Mutations in a minibinder against RecX

Our target was the regulatory protein RecX from Pasteurellaceae.

Target sequence: MSSLAFNYIVNLLSRREYSEFELRNKMQEKNFSEEEIDDALSRCQAKNWQSDRRFSENYLNSRVQKGYGVGRIRQELRQLKGVSSDIIDEVLMESEIDWYEMAENLLRKKFPNYNEQQTPKMKQKIWQYMLSHGFRSDEFADLIGQNQSEWD

Starting minibinder: MKTLEEVIRLIRRKFRLLSDEGQWFAVDVRNPNDPDKDFILSIDRGSESIELSLEDARYNTVAEAEIPVSDRFEDNVEQIERVLRKFEEEIRKR

Every complex structure was predicted, and every effect on binding was judged from those models, not measured.

We began with A26K and E55S. Introduced into the starting binder, they produced a large predicted loss in binding. Binder A26, on the first strand, had grazed target R72, E76 and L80, while E55, on the third, had formed salt bridges with target R63 and K66. The variant could not be placed reliably, so its contacts are unknown. Losing those bridges or bringing lysine near R72 could each have been costly.

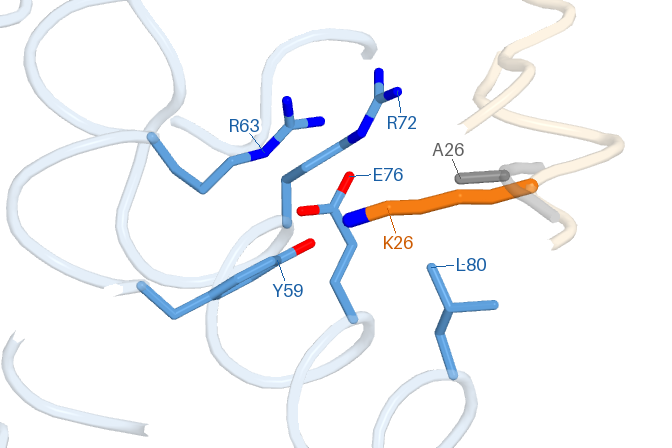
A26K laid onto the starting pose near target R72, E76 and L80, with the old side chain gray, the new one orange and target residues blue. Dashes in these pictures mark polar contacts in a single prediction; the text follows the consensus of the predictions, so the two can differ.

As a result of I40Q, predicted affinity rose. On the binder's second strand, isoleucine had only brushed target Y59 and K81. Glutamine hydrogen-bonded to both and rested against target L80, although binder D38 lost its salt bridge to target R16. An amide probably suited these polar neighbors better than a hydrocarbon. This became the running best.

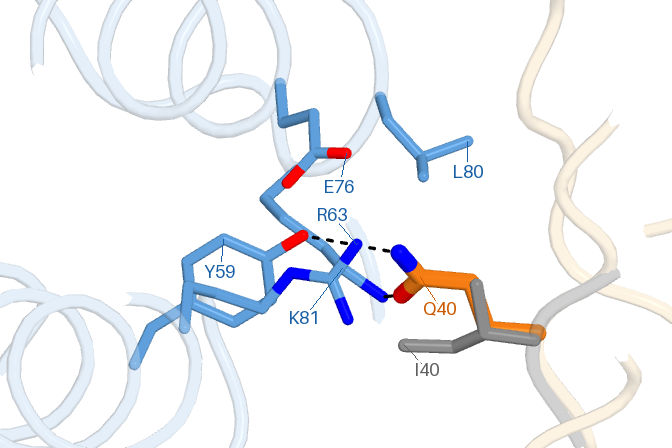
I40Q with target Y59, L80 and K81.

The W24L variant was predicted to be a weaker binder than the running best. Tryptophan, on the first strand, had lain across target R72, Q75, E76 and S132. Leucine reached only R72 and Q75, and the backbone of binder G22 lost its hydrogen bond to target Q128. The broad ring seemed to cover a surface that leucine could not, and W24 stayed.

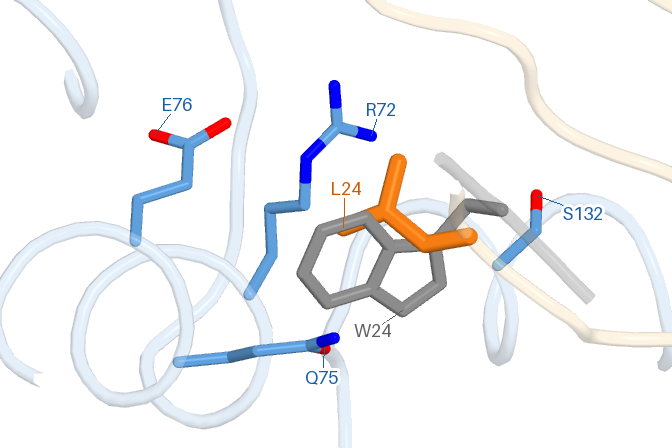
W24L with target R72, Q75, E76 and S132.

Introduced into the running best, M1Y and R30Y produced no net change in predicted binding. At the binder's N-terminus, tyrosine traded a backbone hydrogen bond to target E29 for a hydrogen bond to E22 and contact with N25 and K26. On the first strand, position 30 lost its faint touch on target E29. Elsewhere, salt bridges formed while hydrogen bonds disappeared, so gains and losses may have cancelled. Neither mutation was kept.

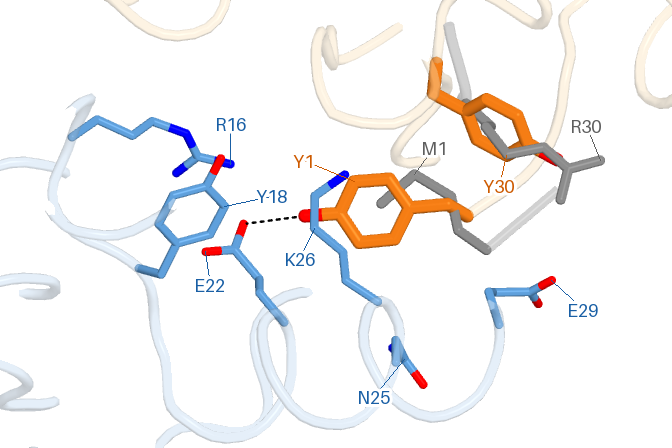
M1Y and R30Y with target E22, N25, K26 and E29.

With A26T, the binder gained predicted affinity. Where alanine had scarcely reached the target from the first strand, threonine hydrogen-bonded to target R72 and E76 and nestled against E76 and L80. Its hydroxyl can both donate and accept, which plausibly suited these oppositely charged neighbors. Binder D38 and E48 also gained salt bridges to target R16 and K125, respectively, though binder S42 lost its hydrogen bond to target R72. We carried T26 forward.

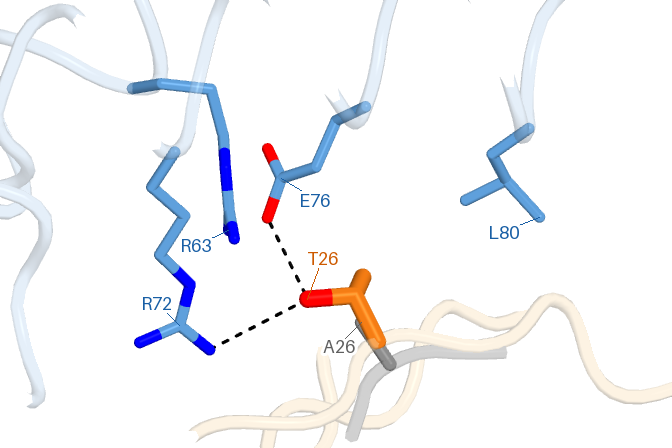
A26T with target R72, E76 and L80.

The variant with E21P and A57G was a stronger binder than the running best in the prediction. Both positions lay in binder loops. Proline kept glutamate's contact with target Q128 but gave up its hydrogen bond to Q124, while glycine, like alanine, only skimmed target R16. The contacts do not explain the gain. Altered loop flexibility might, but neither mutation was tried alone. Both joined the running best.

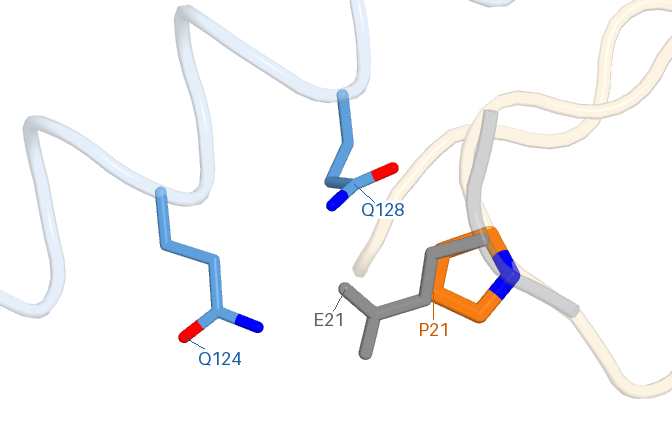
E21P with target Q124 and Q128.

Introducing S47L produced no net change in modelled binding. In this binder loop, serine had touched target Q128, and leucine extended the contact to Q124 and K125. More hydrocarbon against these polar side chains apparently brought little benefit, so serine stayed.

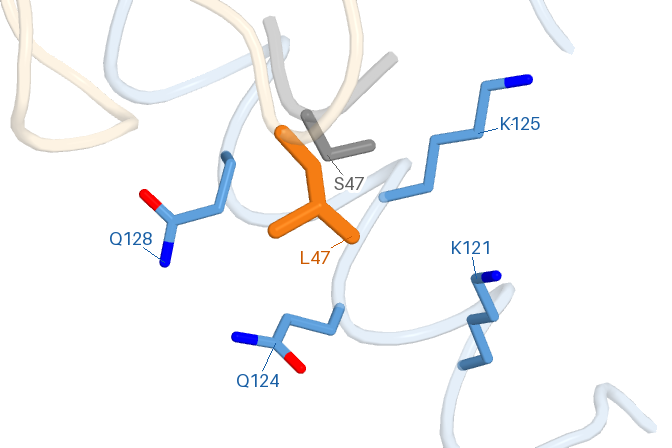
S47L with target K121, Q124, K125 and Q128.

As a result of R16E and V27I, predicted affinity was neither gained nor lost. Position 16, on the binder's second helix, had no lasting target contact with either charge. On the first strand, isoleucine merely grazed target L80, as valine had. Both seemed too peripheral to matter, and neither was retained.

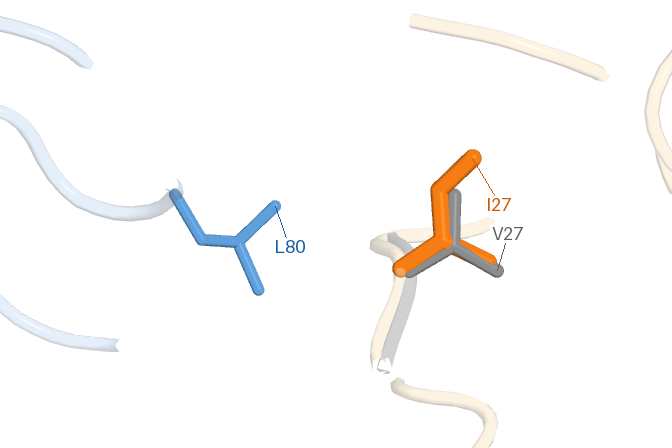
V27I with target L80.

The variant with Q23S and E66T was predicted to bind no differently from the running best. Serine on the binder's first strand, like glutamine before it, hardly reached target S132. Position 66, on its fourth strand, stayed clear of the target either way. We kept neither.

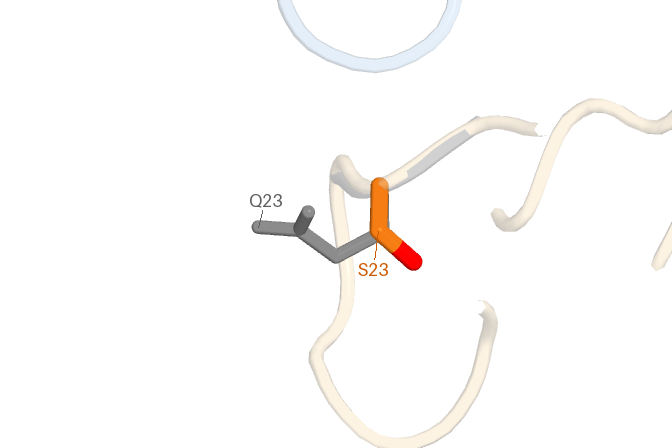
Q23S, with no target residue near enough to draw.

Introduced into the running best, T26V produced a predicted loss in binding. Valine has nearly threonine's shape, with a methyl in place of the hydroxyl. It still met target L80 from the first strand, but the hydrogen bonds to target R72 and E76 vanished, as did the one from binder G22 to target Q128. This suggested that threonine's advantage lay in its hydroxyl, and T26 remained.

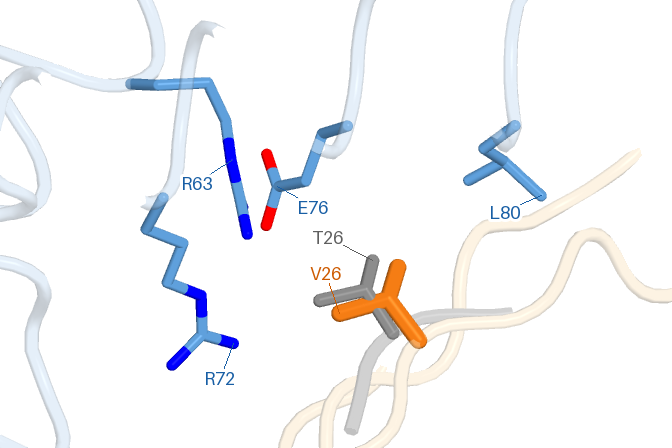
T26V with target R72, E76 and L80.

After R58Y, expected affinity was essentially unchanged. In this binder loop, arginine had hydrogen-bonded to the backbone of target R15, whereas tyrosine leaned against target R16. One contact apparently substituted for the other, and arginine stayed.

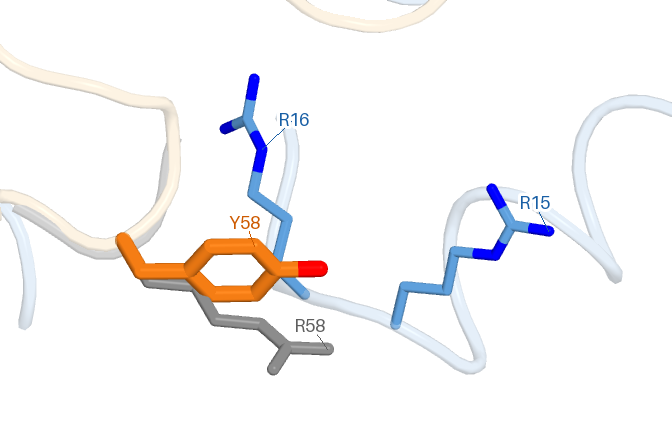
R58Y with target R15 and R16.

The variant with Q23H and T26V was a weaker predicted binder than the running best. On the first strand, histidine touched target S132 as faintly as glutamine had. Valine lay against target E76 and L80 but again lacked the hydrogen bonds to R72 and E76. Since T26V alone had also fared worse, it was the likely cause, and both mutations were dropped.

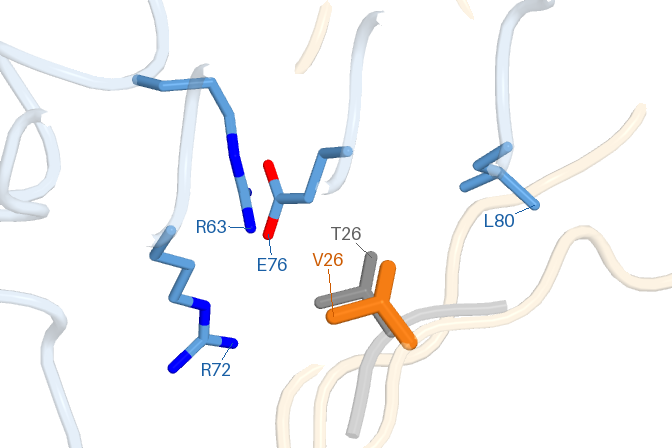
T26V with target R63, R72, E76 and L80.

Introduced into the running best, E51R produced no net change in computed binding. On the third strand, glutamate had brushed target Y129 and H133, and arginine brushed Y68 and H133. The backbone of binder I43 gained a hydrogen bond to target R72, while binder M1 and D44 lost theirs to target E29 and Y68. The charge here seemed to matter little, and E51 stayed.

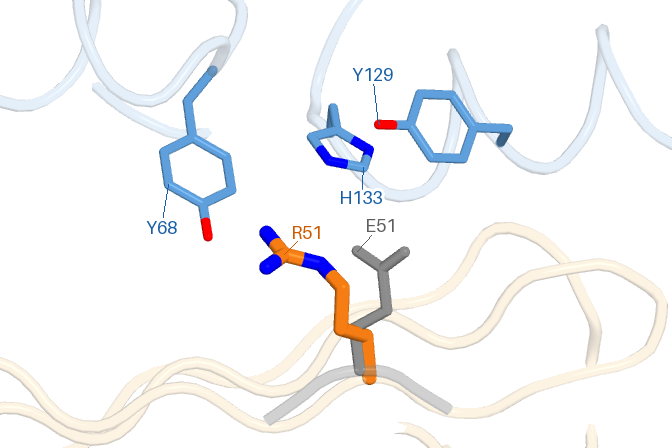
E51R with target Y68, Y129 and H133.

As a result of W24D and G46L, predicted affinity fell sharply. On the first strand, aspartate formed a salt bridge with target R72 but gave up tryptophan's contacts with Q75 and S132. In a binder loop, leucine met target Y129, where glycine had skimmed S132. Binder T26 also lost contact with target L80, and binder D44 with Y68 and H133. Losing the ring probably hurt, as with W24L, but the added bulk at 46 may have contributed. Neither was kept.

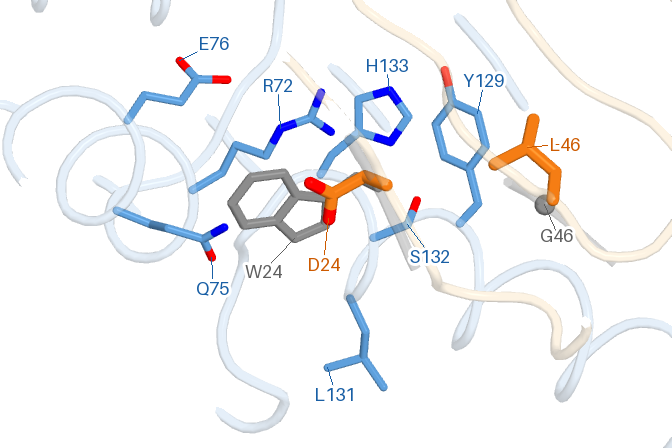
W24D and G46L with target R72, Q75, Y129, S132 and H133.

The E64K variant was no different from the running best in predicted binding. Neither side chain made sustained contact with the target from the binder's fourth strand, which probably explained the indifference to charge. E64 stayed.

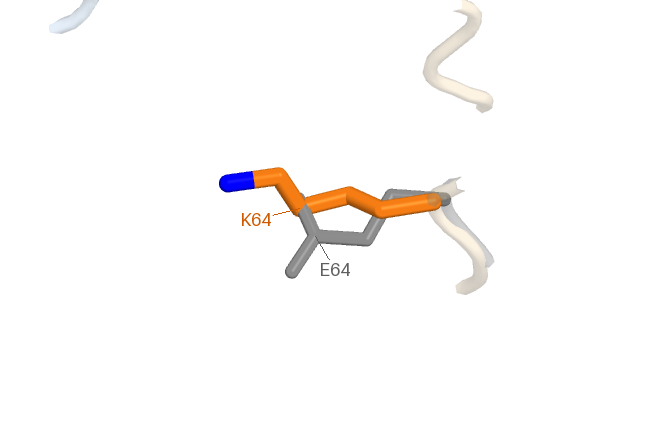
E64K, with no target residue near enough to draw.

The best design overall thus carried E21P, A26T, I40Q and A57G. Its interface was modelled with confidence, and it was predicted to bind far better than the start.

Final sequence: MKTLEEVIRLIRRKFRLLSDPGQWFTVDVRNPNDPDKDFQLSIDRGSESIELSLEDGRYNTVAEAEIPVSDRFEDNVEQIERVLRKFEEEIRKR

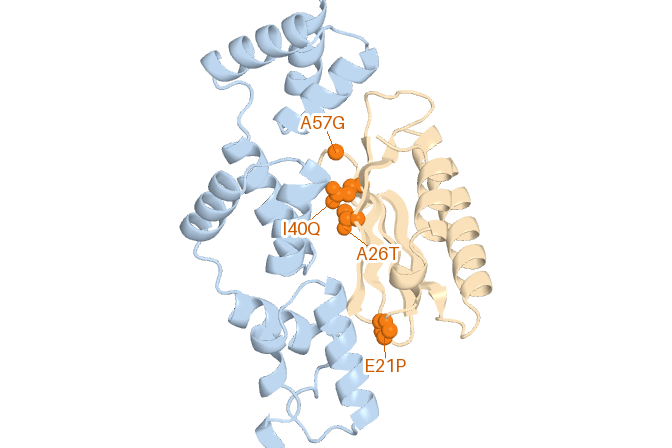
The final complex, with the target pale blue, the binder pale orange and the changed side chains as orange spheres.

So what did this target want? The predictions favored a broad aromatic ring at binder position 24, across target R72, Q75 and S132. They favored a small hydroxyl-bearing side chain at 26, between target R72 and E76, and an amide at 40, reaching target Y59 and K81. Proline at 21 and glycine at 57 were favored as a pair.

Around these, the binder's acidic D28, D38, D44, E48 and E55 paired with the target's lysines and arginines, and binder Y59 lay against target N58, Y59 and S62, though none of these was tested alone. The predictions argued against shrinking W24 or removing the hydroxyl of T26, and against the combinations of A26K with E55S and W24D with G46L. Extra contact at 47 and charge reversals at the margins brought no predicted gain.